# Editing a minibinder against a Cyanovirin-N domain-containing protein

The target was a Cyanovirin-N domain-containing protein from Dothideomycetes.

Target sequence: MKFSGALAIALATLLPAIKANFDVYRVGVSCSGICGNAEGWQVYEAEANCDNDLDWIWRDSDDVSGGKYGVRCEGDGCRRSPDVSTNDIETLEMNFNSDEYHWTFYRDREGAPLVDLDDNVIGTCYPFPATELSCGQSVGRIEGFRKLRCETTYTADDINGNRPTKRSMRHVTM

Starting binder sequence: GKLTEEELLEEIEKIRKQFKKLDRIVTSLMVDDDMDEDEDDELREKFHNYFKDQYEKQVKILIESQ

Co-folded model of the target and the binder:
């Protein structure tokens, strides 16, 4: 058996179950008028629920190059809708905080790889739908659909703990 | 049914946490690399005031239903 080719492919596609992973959710805020375009992405360790749903969202953008953090998605599966299959995400580029956390998933490349900016395979992603996340009331709700599970050496905690920090707005107490 | 005082306070706190979370989520989406500090503060205050108003309305409805 030739060692180099088959082993490299097998290693890229057979990450152990005990390694890290993260789940990618397409999310949005449903509220009257003012929040109509508040859509983006969240990253969870496993299936999200309303006891631990996040209060941070990665923006959805066509341009996530350099310091433009966010997520670019191509394919029919990118929509925040129960009617689309997560199999239809063709490309998901994730720029979370720096070049170290800037990765792209390609559905149609061999092994469905997750690659870094140097095109090194760091893992793989696959469609992994779940029950819709829907937290809140008719006025002011977060809604989301799990799209992919990405198996890699990075965790959701790594990603969320390293997100860019903006100056906090001082709160008027509610 | 009518809530006990303790149950009512718990429901009010749930409503407060929900709107506070929404405020944080919307604020995180308004982080545009081009936005200057004054524009950012004004927009964040606009959304904060909106959610504070919605919270107060929902609490009023809950209390008046008792």

All structures and binding effects here were computed rather than measured, and may be mistaken.

## The target's charged patches

Candidate 1 changed the binder's D to P at position 41 and R to K at position 44. D41 had formed a salt bridge with target R167, while R44 grazed target R167 and S168. Predicted binding moved neither up nor down. The binder shifted and neither new residue held a steady contact, suggesting that the bridge was dispensable.

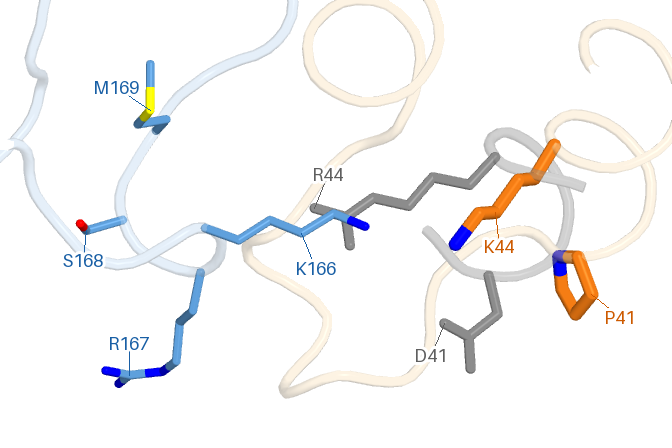
Edits to P41 and K44 near target R167 and S168, with old side chains gray, new ones orange and target residues blue. The close-ups each come from a single predicted structure, whose polar contacts are dashed; some don't hold up in repeat predictions, and the text doesn't count them.

Candidate 2 changed K to Y at position 21 and L to E at position 29. K21 had made a salt bridge with target D53, and L29 had rested against target A38, I57 and R59. The pair seemed to hurt predicted binding. No reliable pose emerged; losing either the positive charge or the nonpolar packing could have been responsible.

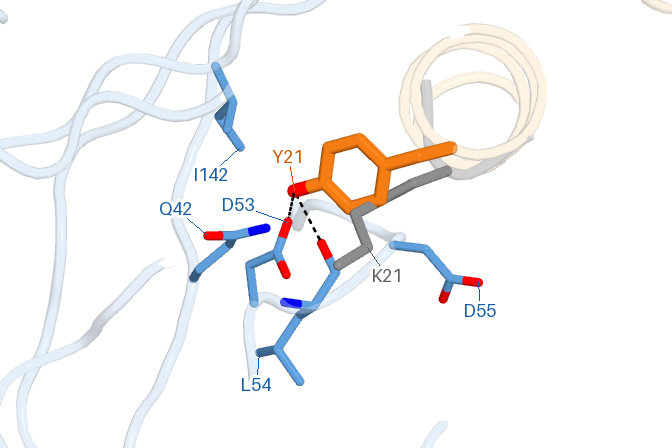
K to Y at position 21, near target D53 and D55.

Candidate 3 changed K to E at position 20, I to L at position 25 and Q to E at position 54. On the target, K20 had touched M174, I25 had met V29, D55, I57 and I142, and Q54 had brushed V139. Under these edits, the modelled interface became neither stronger nor weaker. L25 kept the same partners, as might be expected of a similar side chain. E20 added target V172 and a hydrogen bond to the M174 backbone, but contacts lost elsewhere may have offset these.

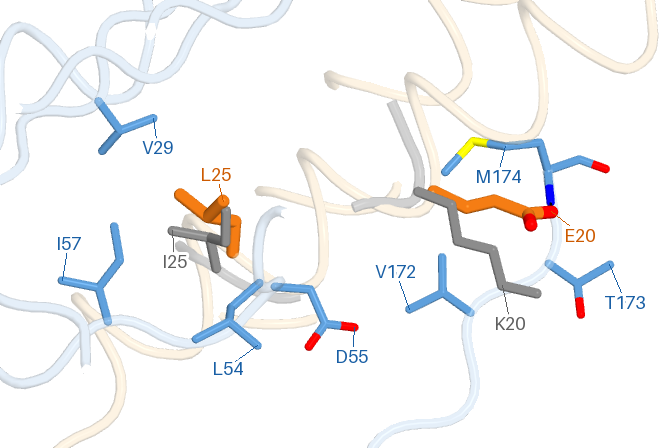
Edits to L25 and E20, with target I57, V172 and M174.

Candidate 4 changed only K to F at position 21, removing the lysine that touched target D53 and D55. The variant's predicted affinity decreased, and its placement was uncertain. A phenyl ring offers neither a salt bridge nor a conventional hydrogen bond, so this acidic patch probably favored lysine's amino group.

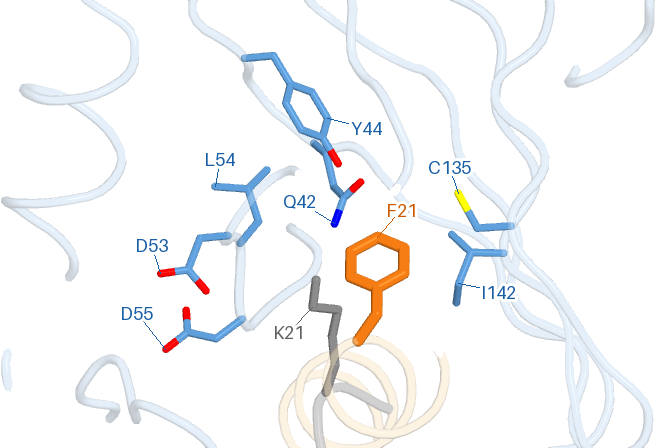
K to F at position 21, near target D53, L54 and D55.

Candidate 5 changed I to L at position 25, R to Q at position 44 and F to V at position 47. I25 had lain against the target's I57 patch, R44 had grazed target R167, and F47 had covered target I34. The edits made computed binding no different. V47 scarcely reached I34, but L25 added target W56 and Q44 hydrogen-bonded to the target's R170 backbone, perhaps compensating. The start remained the best design so far.

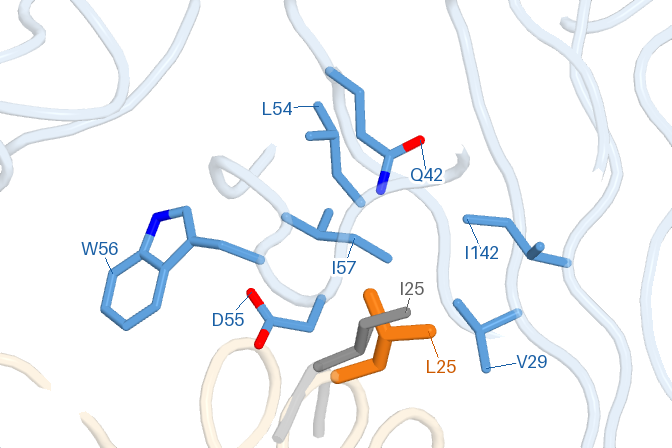
I to L at position 25, near target D55, W56 and I57.

## The target's C-terminal tail

Candidate 6 changed K to E at position 20, R to V at position 24 and D to Q at position 40. On the target, K20 had touched M174, R24 had paired with D55, and D40 had skimmed R167. The calculation suggested better binding, and all three edits were carried forward. E20 lay along target V172 to M174, and V24 also met V172. Packing against this tail may have outweighed the lost salt bridge, although no single edit could be credited.

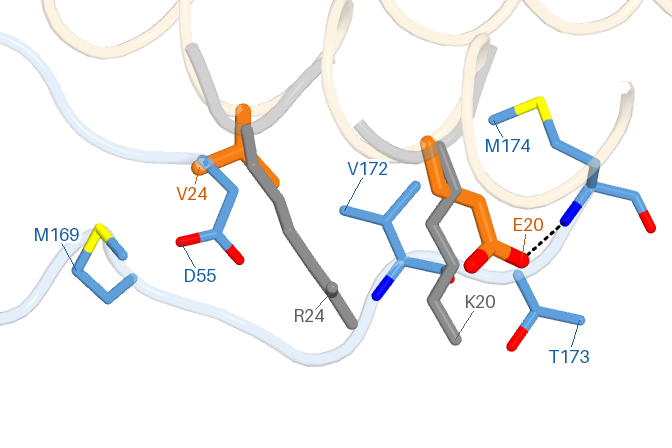
Edits to V24 and E20, with target D55, V172 and M174.

Candidate 7 changed F to Y at position 47 and H to L at position 48. F47 had leaned on target I34, while H48 only brushed the tail. Predicted binding moved sharply downward. Without a dependable pose, contacts could not explain the drop or assign it to either edit.

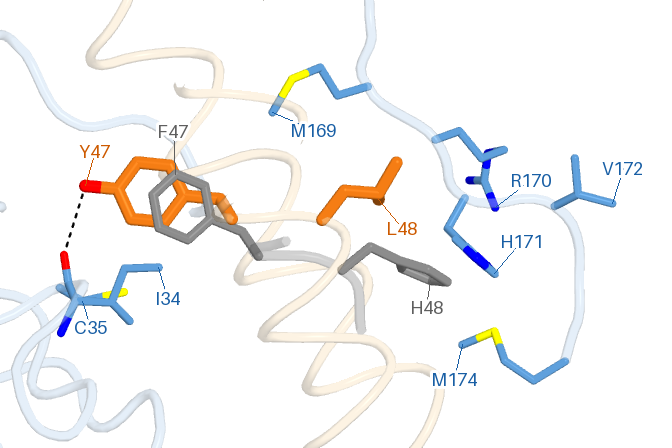
Edits to L48 and Y47, with target I34, V172 and M174.

Candidate 8 changed D to S at position 23 and I to Q at position 25. D23 had touched target V172 and M174, and I25 target D55, I57 and I142. The pair seemed neutral for predicted binding and was not kept. S23 largely let go of the tail, while Q25 retained its neighbors and hydrogen-bonded to the target backbone at L54 and D55. Those bonds may have made a polar residue tolerable here.

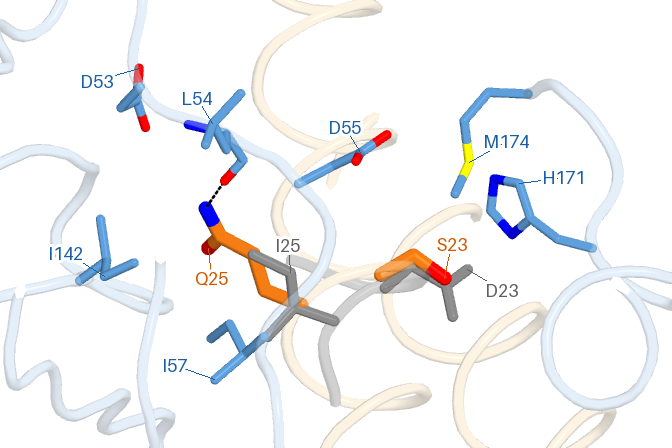
Edits to Q25 and S23, with target L54, D55 and M174.

## The target loop around V139 and its surroundings

Candidate 9 changed F to A at position 19 and Q to M at position 54. F19 had contacted target Q137 and M174, and Q54 target V139. Under these edits, the modelled interface became stronger, giving a new best design so far. A19 kept M174, M54 kept V139, and binder Q18 gained a hydrogen bond to the target's G140 backbone. Removing the ring possibly let the helix settle against this loop, but the edits were not tested separately.

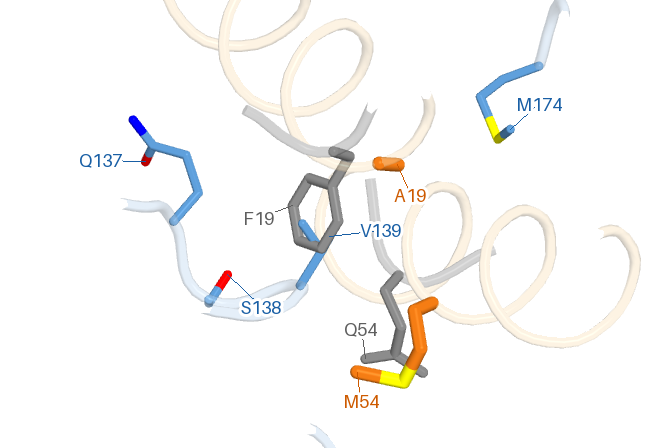
Edits to A19 and M54, with target Q137, V139 and M174.

Candidate 10 changed Q to E at position 18. Q18 had touched target G136, Q137 and V139 besides bonding to G140. Predicted affinity was maintained, and Q18 stayed. E18 accepted hydrogen bonds from the target backbone along Q137 to G140, but binder Q58 lost its bond to target S138. The cost of stripping water from a carboxylate may also have cancelled the gain.

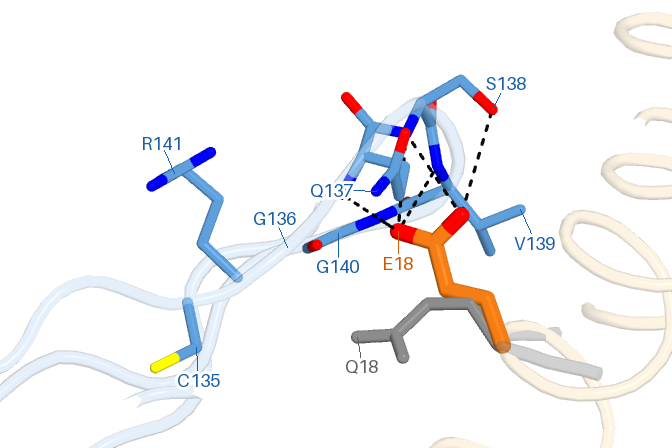
Q to E at position 18, beside target G136 through G140.

Candidate 11 changed L to D at position 22, where leucine had nestled against target V29, G140 and I142. The edit made predicted binding much weaker, and no trustworthy pose resulted. The likely cause was a short, charged side chain facing a nonpolar surface that could not replace its surrounding water.

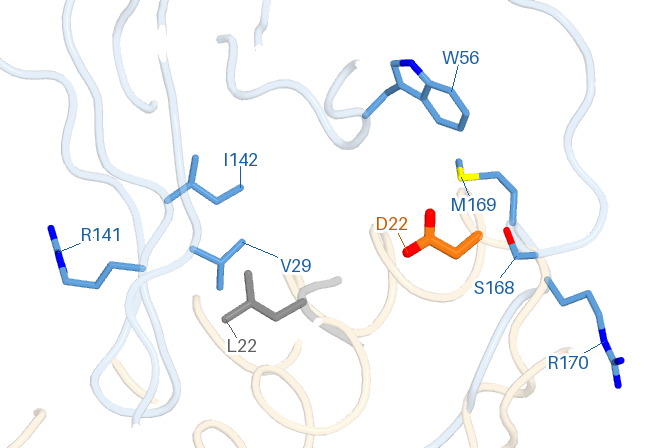
L to D at position 22, laid onto the earlier design's pose near target V29 and I142.

Candidate 12 changed Q to H at position 18 and Y to W at position 50. Q18 had engaged the target's V139 loop, while Y50 touched target C31 and I34 and bonded to the S32 backbone. The calculation suggested poorer binding. H18 kept the G140 bond but lost target Q137 and V139, and W50 lacked the S32 bond. Either loss might have mattered.

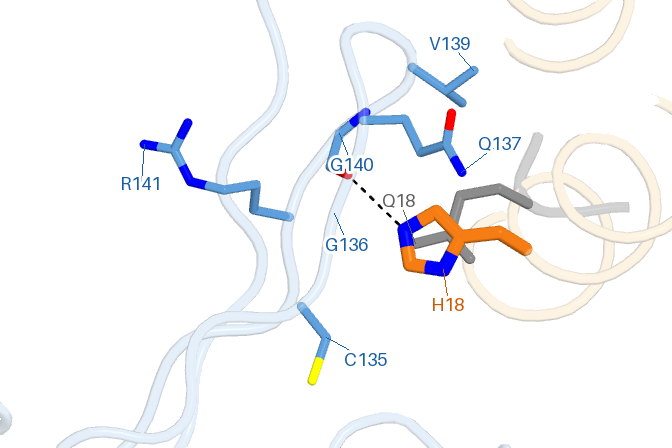
Q to H at position 18, near target G136, Q137 and G140.

## The binder's connecting loop and flanking helices

Candidate 13 changed K to H at position 21 and D to W at position 32. K21 had paired with target D53 and bonded to the L54 backbone; D32 had hardly reached target R59. Predicted binding fell steeply, leaving no reliable pose. Histidine is mostly uncharged at neutral pH, so the result fitted the earlier replacements of K21, although W32 may have contributed.

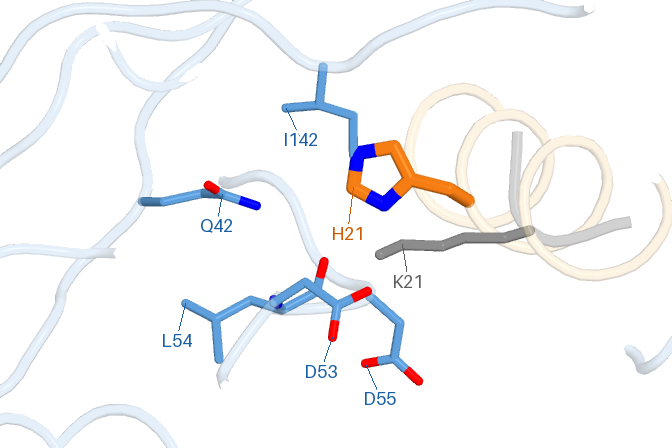
K to H at position 21, laid onto the earlier design's pose near target D53 and D55.

Candidate 14 changed V to D at position 31, a loop residue that had skimmed target R59 and K166. The edit seemed neutral in the prediction and was not retained. D31 hydrogen-bonded to target S168 and, through its backbone, to R59, while binder S28 and L29 lost their bonds to R59. The exchange was apparently even.

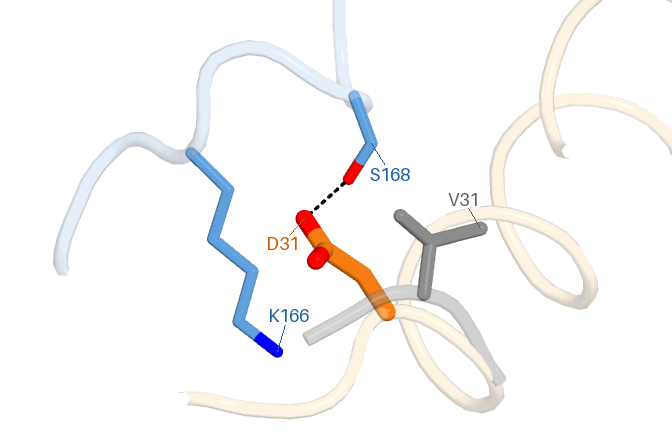
V to D at position 31, near target K166 and S168.

Candidate 15 changed M to W at position 54, where methionine had rested on target V139. Under this edit, the modelled interface became far weaker. W54 added contacts with target Q137 and S138, but binder Q18 and K21 lost their hydrogen bonds to the target backbone. The bulky ring probably pushed the binder off more valuable contacts.

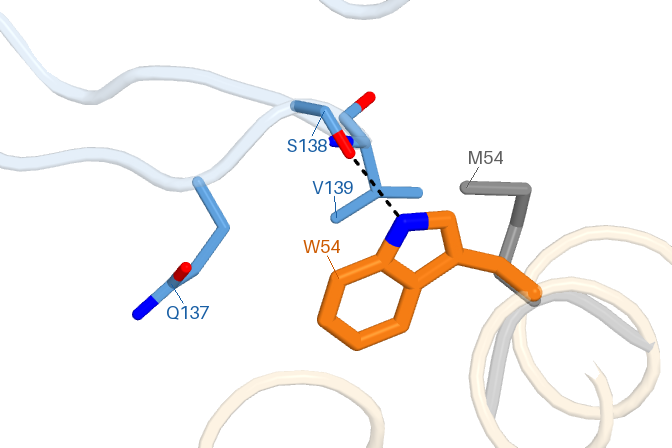
M to W at position 54 near target Q137 through V139, with the old binder laid onto the new pose.

Candidate 16 changed Q to E at position 18 and L to M at position 22. Q18 had held the target's V139 loop, and L22 had met target V29, G140 and I142. Predicted affinity decreased. E18 again bonded to the loop, while M22 touched V139 and G140 but lost V29 and I142. Since E18 alone had been neutral, a poorer fit of methionine was the likelier cause.

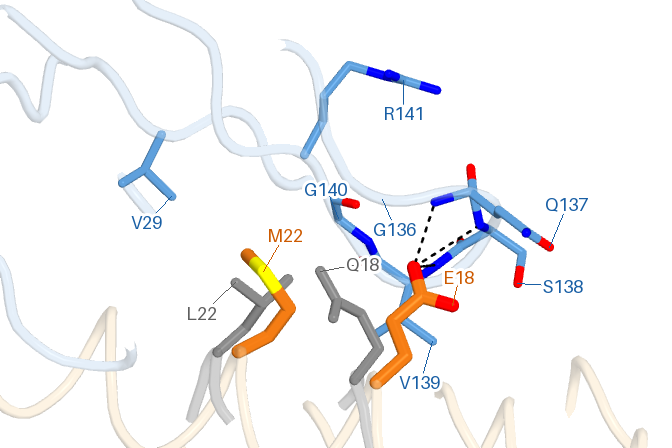
Edits to E18 and M22, with target V29, V139 and G140.

Candidate 17 changed I to E at position 25, F to I at position 47 and Y to F at position 55. On the target, I25 had touched D55 and I57, F47 had met I34, and Y55 had met M174. The edits made computed binding weaker. E25 and F55 kept those partners, but I47 only grazed I34. Because L and Q had been tolerated at position 25, and V at 47, repulsion between E25 and target D55 was a plausible, unisolated cause.

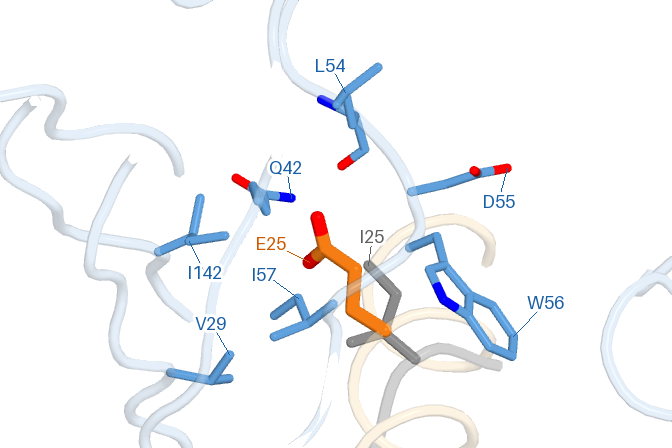
I to E at position 25, near target D55 and I57.

Candidate 18 changed M to E at position 54, where methionine had contacted target V139. The calculation suggested better binding, and the edit was kept. E54 still lay against V139 and no contact was gained, so the contacts did not explain the improvement. E54 had also appeared in the neutral candidate 3, though there it replaced glutamine alongside other edits.

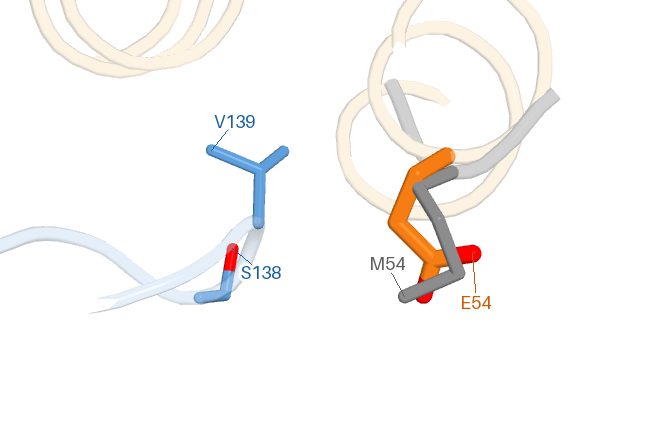
M to E at position 54, near target S138 and V139.

## The whole interface

Candidate 18 was the best design overall, predicted to bind far better than the start. It carried E20, V24 and Q40 from candidate 6, A19 from candidate 9, and its own E54.

Final binder sequence: GKLTEEELLEEIEKIRKQAEKLDVIVTSLMVDDDMDEDEQDELREKFHNYFKDEYEKQVKILIESQ

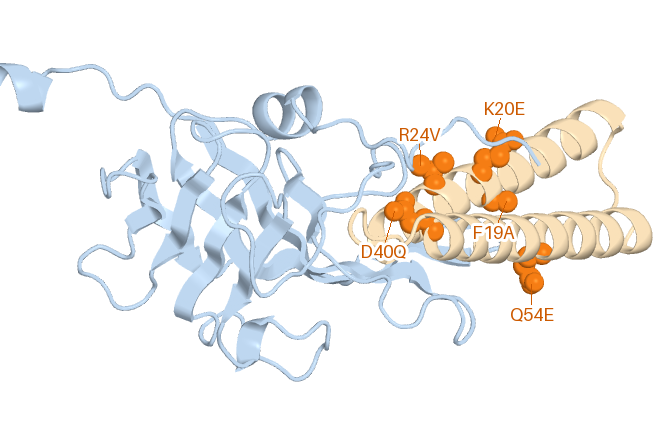
The final complex, with the target pale blue, the binder pale orange and side chains that differ from the start as orange spheres.

The predictions favored a first binder helix with lysine at position 21 beside target D53, leucine at 22 against target V29 and I142, and glutamine or glutamate at 18 to bond with the target's loop backbone. Position 25 accepted uncharged I, L or Q. Small A19, acidic E20 and nonpolar V24 lined the target's tail, though each was favored only as part of a combination. On the second helix, F47 and Y50 covered target I34, and position 54 did better with glutamate than with methionine.

The predictions argued against an aromatic ring at 21, aspartate or methionine at 22, tryptophan at 54 and, less certainly, an acid at 25. They favored preserving the contacts of Q18, K21 and L22 over adding new ones at their expense.